Changing a nanobody against an HMA domain-containing protein

The target was an HMA domain-containing protein from Mageeibacillus indolicus.

Target sequence: MSLFGIKPNNNKYEITLHVKGMMCSHCEAMVNKALDVIPGIISHSAAAATGEVRIIAGEVLSEEMLAGAVTGLGYQLIDYQIRKL

Starting nanobody and first parent, numbered sequentially along the chain: QVQLVESGGGLVQAGGSLRLSCAASGSISFIIYSGWYRQAPGKQRELVAVINFQGFARYADSVEGRSTISSDNAKNTVYLQLSSLKPEDTAVYYCNADILLRGDPSGLHEYWGQGTQVTVSS

Computed backbone of the complex, before any changes:
Amino acid sequence: MSLFGIKPNNNKYEITLHVKGMMCSHCEAMVNKALDVIPGIISHSAAAATGEVRIIAGEVLSEEMLAGAVTGLGYQLIDYQIRKL
Amino acid sequence: QVQLVESGGGLVQAGGSLRLSCAASGSISFIIYSGWYRQAPGKQRELVAVINFQGFARYADSVEGRSTISSDNAKNTVYLQLSSLKPEDTAVYYCNADILLRGDPSGLHEYWGQGTQVTVSS
């Protein structure tokens, strides 16, 4: 099996979500708190002004998993992009 | 004004189980995140388990495999089931939640319960 699956901190991914509907003063905080619990996320930030949510993860996190956090708060996921760092 | 009320603590023998409950009351619009922390004598407060509104949960390594956090969002209540209890699980357990209050312009607020004692005897 791959030795690369045993290297924590060497497998990092940047996931960028573009989200529609974050128009309230608390929207960023709600998104950030939802993401705080999701396994595999190292850091995250949400910007209501641009609709961008940026995630650093130690593993690939699926669009479906992350879409749930956004849509469950009443927002719409427009785009999901992932790249290995 | 929000009040978190814990219940279910007490004395239990090693190997036993407990279910802790934390009910939130007040003018609550939405609970985004809640969980349990504990503090043993002479130690810092540490995370036990947290859950978000979607049901995603994270556990401290010390209780993973022996604990389950769950929530009933309709009742604004979070539960912690502890099993295979050990004397080192002895601590005061605190409920914690991030809550959006109805009609509060200052936004999302963090609340803590008063704590409930769990004592595991050998």

All structures and outcomes here were computed with a structural model, so they are plausible predictions that no measurement has checked.

1. I32L/A57T ranked worse than the parent. In the binder's CDR1, I32 had packed against target M30 and K33, while A57 in CDR2 only grazed target V37 and P39. Leucine keeps isoleucine's size but branches differently, which may have spoiled the fit. The mutant could not be placed reliably, however, so either change could have been responsible.

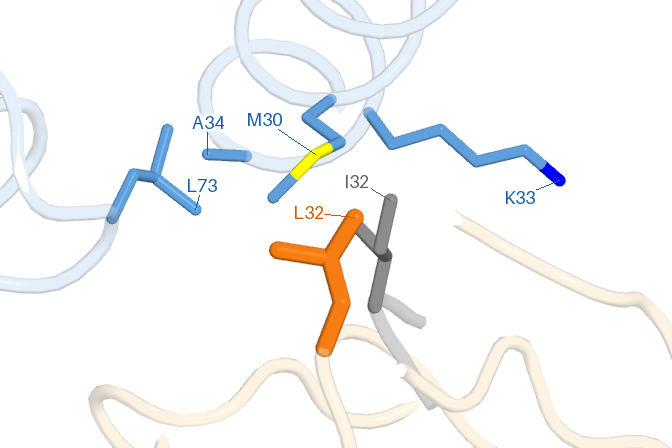
I32L is shown near target M30, K33, A34 and L73, with the old side chain gray, the new one orange and target residues blue. In every panel, a dashed line is a polar contact in that particular model; the discussion ignores those that don't recur across predictions.

2. Y33E/A57I/S106Y scored below the parent and had no dependable pose. Binder Y33 had rested on target K33 and V37. Glutamate might pair with that lysine, but it offers little to a valine. The other two changes added bulk where the binder had only brushed the target.

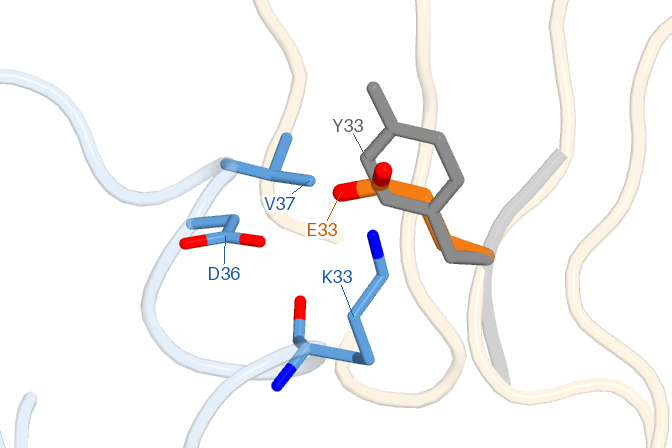
Y33E is shown by target K33, D36 and V37, with mutant and parent superimposed.

3. I32K/F56S was a poorer predicted binder. The parent's I32 had lain against target M30 and K33, and its F56 in CDR2 had covered target I38, P39 and M65. The changes put a positive charge near a lysine and took a ring off a hydrophobic patch. Either might explain why no clear pose emerged.

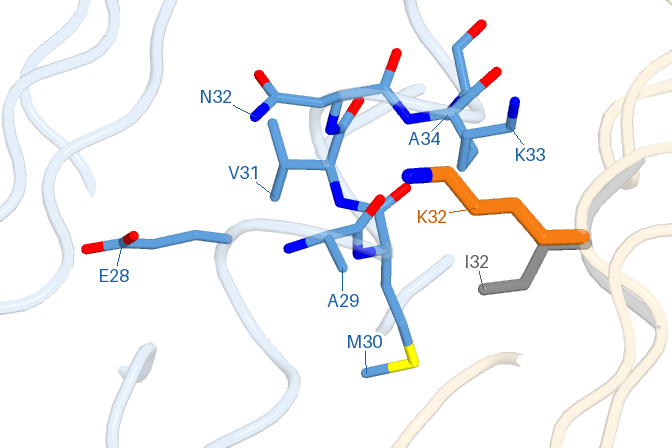
I32K is shown by target M30, K33 and their neighbors, with the designs superimposed.

4. Y33W/I51F/L108I ranked below the parent. Tryptophan enlarged the binder's ring against target K33 and V37, possibly beyond the room available. Binder I51 had only skimmed target V37, and L108 in CDR3 had only skimmed target H26, A29 and K33. Without a reliable pose, the three effects could not be separated.

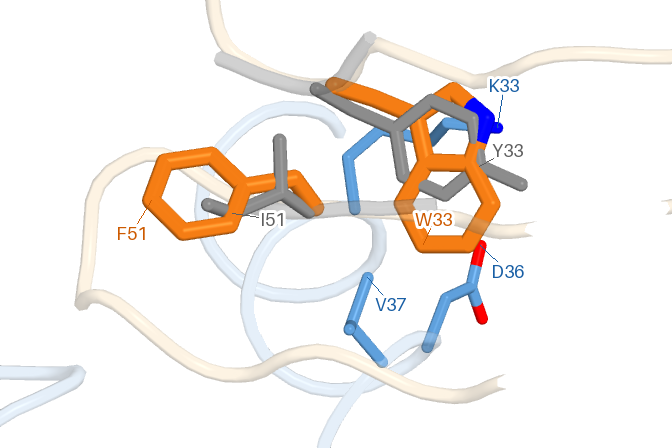
Y33W/I51F is shown near target K33, D36 and V37, with the designs superimposed.

5. N52L/F56W/D104P also scored below the parent, and its placement was uncertain. Binder N52 in CDR2 had hydrogen-bonded to the backbone of target A34 while packing on V37, and a leucine side chain cannot make that bond. Tryptophan may also have been too large for the target's I38, P39 and M65 patch. Binder D104 had made no lasting contact.

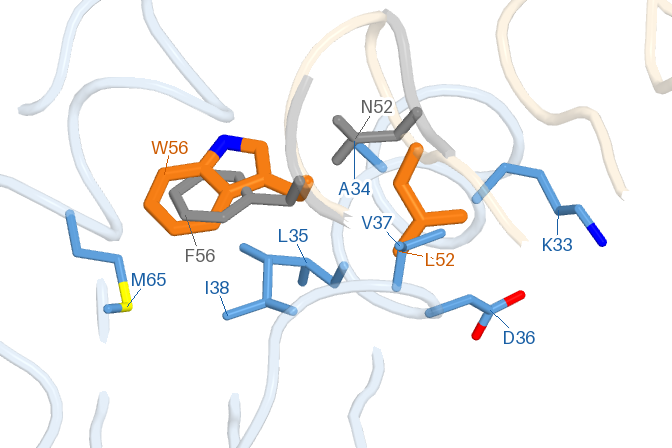
N52L/F56W is shown by target A34, V37, I38 and M65, with the designs superimposed.

6. With V50F/Q54Y, the design ranked worse. In CDR2, V50 had packed on target V37, and Q54 had hydrogen-bonded to the backbone of target G68 while leaning on A69. No trustworthy pose was found. Rigid rings may have crowded these close approaches to the target's helices.

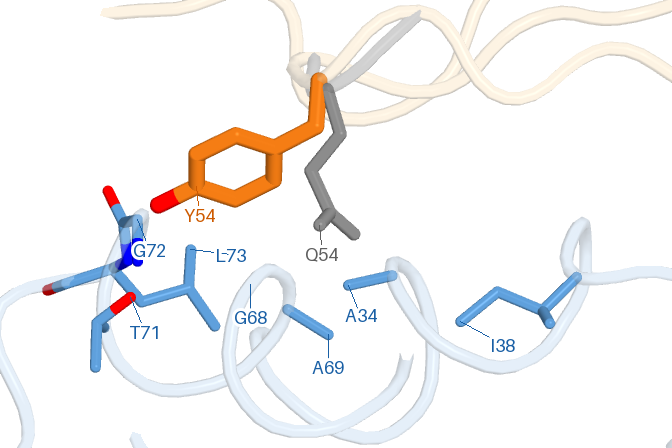
Q54Y is shown near target G68, A69 and G72, with the designs superimposed.

7. G107I/H109Y scored above the parent. In CDR3, G107 had barely reached target H26, whereas I107 packed against it. Position 109 made no steady contact before or after. Binder I32 also gained target L73, and binder L108 gained target M30. Giving position 107 a hydrophobic side chain was the likelier explanation, though it was not tested alone. This mutant became the parent.

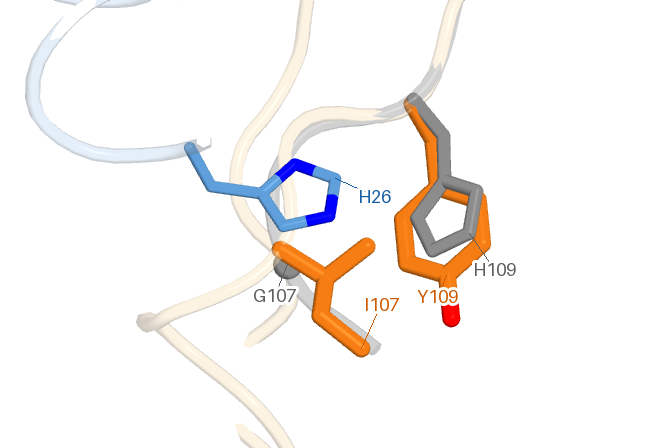
G107I/H109Y is shown with target H26, with the designs superimposed.

8. A57P/L108M ranked far worse than the new parent and yielded no reliable pose. Binder A57 had hardly touched target V37, but proline restricts the backbone and could have distorted CDR2. Binder L108 had packed on target M30, and the more flexible methionine may have held that contact less well.

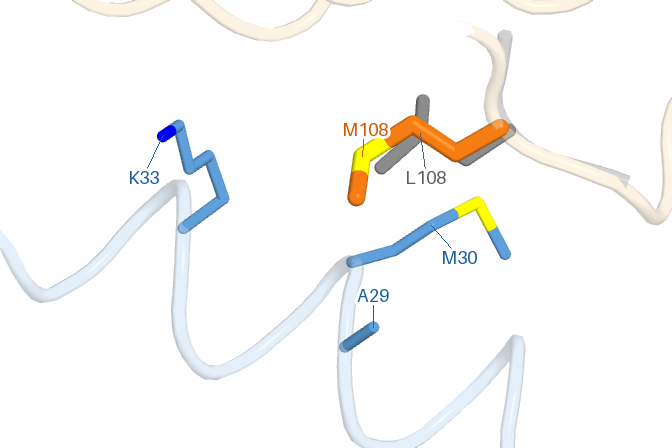
L108M is shown beside target A29, M30 and K33.

9. Y33T/R58K was a far better predicted binder. Binder Y33 had packed on target K33 and V37, yet T33 only grazed them. In CDR2, K58 kept the arginine's contact with target V37 and hydrogen-bonded to the backbone of D36, a bond present in the starting design but missing from the parent. Binder I32 gained packing on target K33 and A34, and binder D98 on K33. Removing the ring may have let neighboring residues settle closer, although the lysine could equally deserve credit. Both changes were carried forward.

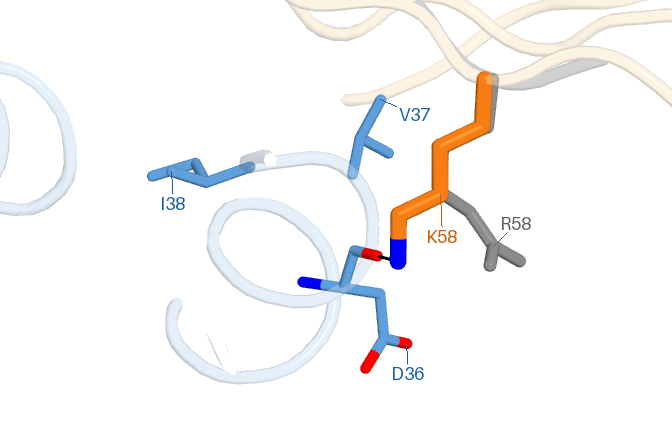
R58K is shown beside target D36, V37 and I38.

10. V50L/F56Y/L100T ranked better than the parent. Each new side chain kept its predecessor's partners: L50 packed on target V37, Y56 on V37, I38, P39 and M65, and T100 in CDR3 on M30. Binder L108 gained a backbone hydrogen bond to target H26 and packing on A29. The gain may have come from a finer fit, but the contacts did not single out one change. This became the next parent.

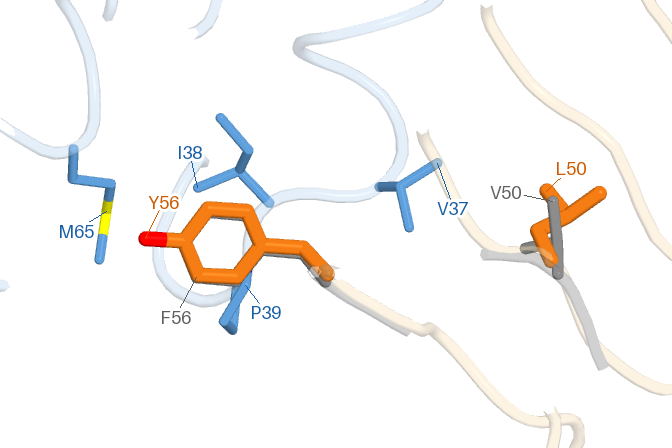
V50L/F56Y is shown against target V37, I38, P39 and M65.

11. F53Q/Y56Q scored far below the parent. In CDR2, F53 had lain on target A69, G72 and L73, and Y56 had covered the hydrophobic patch from target V37 to M65. Flexible, polar glutamines probably made poor substitutes for flat rings on these surfaces, and the mutant could not be placed with confidence.

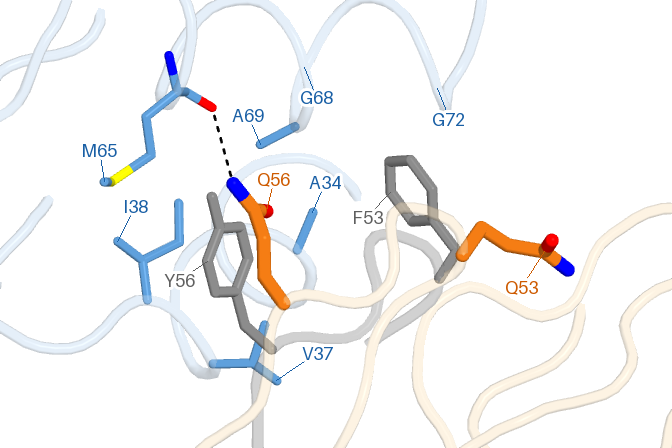
F53Q/Y56Q is shown near target V37, I38, M65, A69 and G72.

12. T33D/Q54T was a much poorer predicted binder, with no settled pose. In this parent, T33 hydrogen-bonded to the backbone of target K33, and Q54 to the backbone of target M65 while packing on G68 and A69. Aspartate cannot normally donate a hydrogen bond to a backbone carbonyl, and threonine lacks glutamine's reach, so both bonds may have been lost.

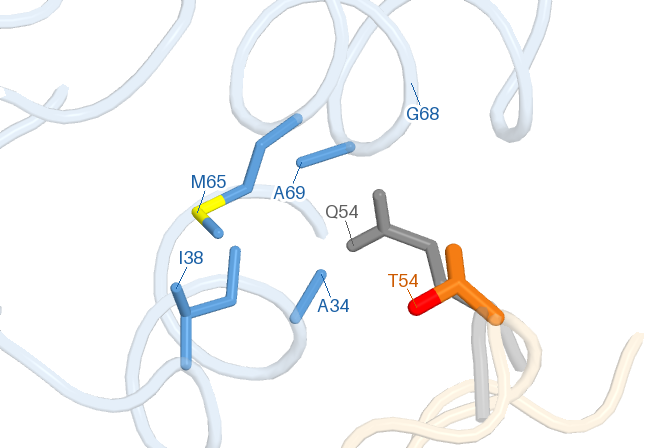
Q54T is shown near target M65, G68 and A69, with the designs superimposed.

13. I51L/F53L ranked far worse. This mutant did retain a pose. Binder L53 kept the phenylalanine's contacts with target G72 and L73 but traded A69 for A34, and binder Q54 gained a hydrogen bond to the backbone of target A69. Position 51 lost its faint touch on target V37. These shifts hardly explained so large a drop, though a flat ring may fit over a helix's glycine better than leucine does.

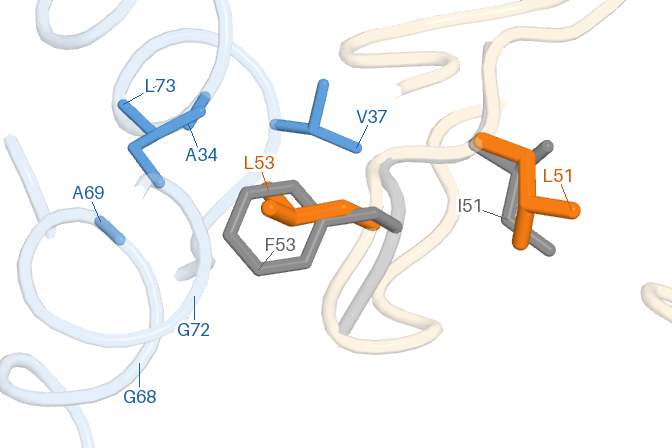
I51L/F53L is shown near target A34, V37, A69, G72 and L73.

14. F53V/I107D fell far below the parent in score. Valine was probably too short to span target A69, G72 and L73 as binder F53 had. Aspartate replaced the hydrophobic side chain that had packed on target H26 with a small, charged one. No dependable pose remained to show which mattered more.

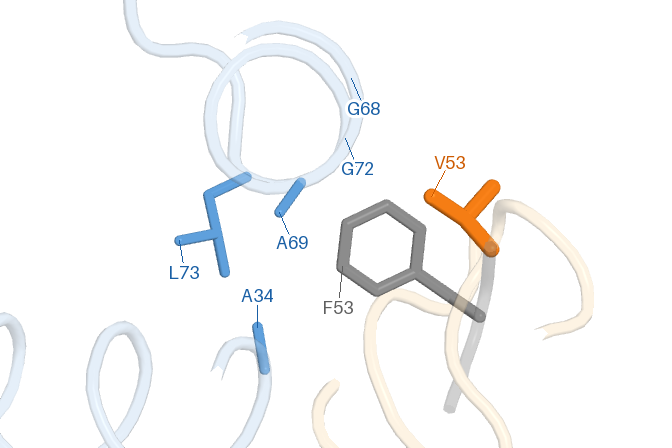
F53V is shown near target A69, G72 and L73.

15. L50F/K58F ranked far worse, and its pose was unresolved. Binder L50 and K58 had both packed on target V37, and two rings may have overcrowded it. Phenylalanine's side chain also could not replace the lysine's hydrogen bond to the backbone of target D36.

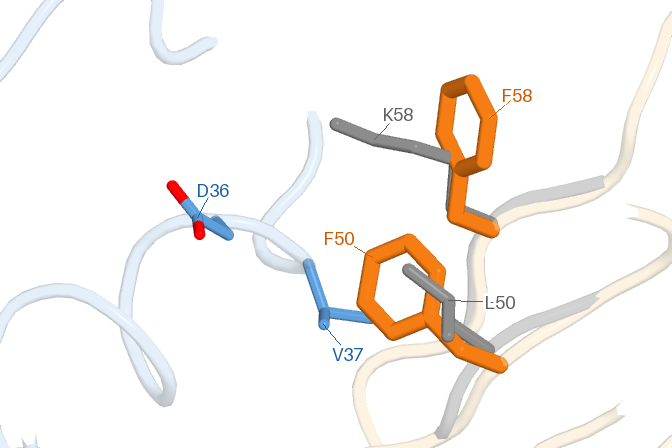
L50F/K58F is shown beside target D36 and V37, with the designs superimposed.

16. F30S/I107L scored below the parent. F30 in CDR1 had packed on target L73, and I107 on target H26, but neither replacement made a steady contact. Binder I32 lost target M30 and A34, and binder L108 lost its backbone hydrogen bond to H26, although binder T33 gained packing on target V37. The two original side chains may therefore have helped hold their neighbors against the target.

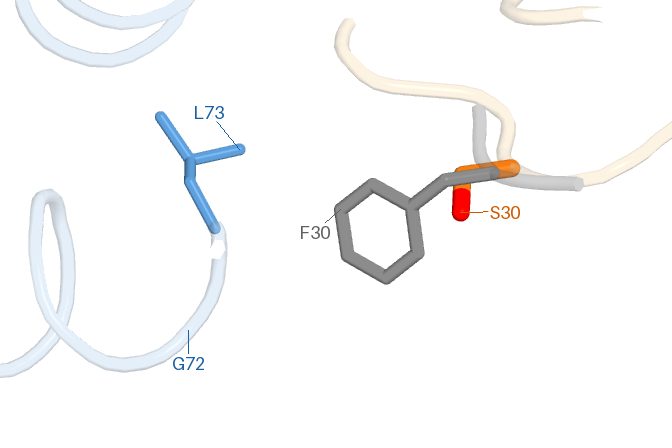
F30S is shown near target G72 and L73.

17. N52S/Y56R was a far poorer predicted binder and gave no clear pose. Serine may have been too short to reproduce binder N52's bond to the backbone of target A34 and its packing on V37. Arginine brought a charge to target V37, I38, P39 and M65, a nonpolar surface that binder Y56 had covered with a ring.

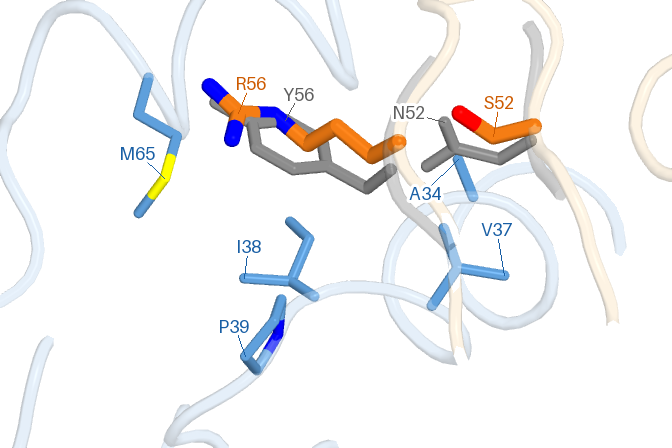
N52S/Y56R is shown near target A34, V37, I38, P39 and M65.

The best design was mutant 10, which carried Y33T/V50L/F56Y/R58K/L100T/G107I/H109Y. It ranked far better than the starting nanobody, and its interface was predicted with confidence.

Final sequence: QVQLVESGGGLVQAGGSLRLSCAASGSISFIITSGWYRQAPGKQRELVALINFQGYAKYADSVEGRSTISSDNAKNTVYLQLSSLKPEDTAVYYCNADITLRGDPSILYEYWGQGTQVTVSS

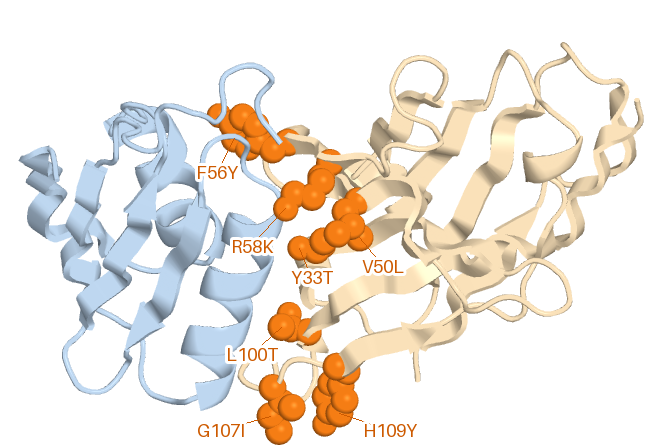
The final complex is shown with the target pale blue, the binder pale orange and the changed side chains as orange spheres.

The predictions favored a binder that covered the target's hydrophobic surfaces and hydrogen-bonded to its backbone. Since every mutant combined changes, the preferences at single positions remain inferences. In CDR2, they favored phenylalanine at 53 over target A69, G72 and L73, tyrosine or phenylalanine at 56 over V37, I38, P39 and M65, and a medium aliphatic side chain at 50 against V37. Binder N52, Q54 and K58 supplied polar groups that reached the backbone of target A34, M65 and D36, respectively.

In CDR1, the favored residues were F30 on target L73, I32 against target M30, K33, A34 and L73, and a small, neutral threonine at 33 bonding to the backbone of target K33. In CDR3, they were D98 in a salt bridge with target K33, T100 on M30, I107 on H26, and L108 on A29 and M30 with its backbone bond to H26.

The predictions argued against mutants that lost the ring at binder position 30, 53 or 56, replaced N52 or Q54, or altered A57. They also disfavored those with added bulk in the form of phenylalanine at 50 or 58 or tryptophan at 33 or 56, and those with a charge at 32, 33, 56 or 107. Even swaps between isoleucine and leucine at 32, 51, 107 and 108 appeared only in poorer predicted binders, which suggests that side-chain shape mattered as well as hydrophobicity.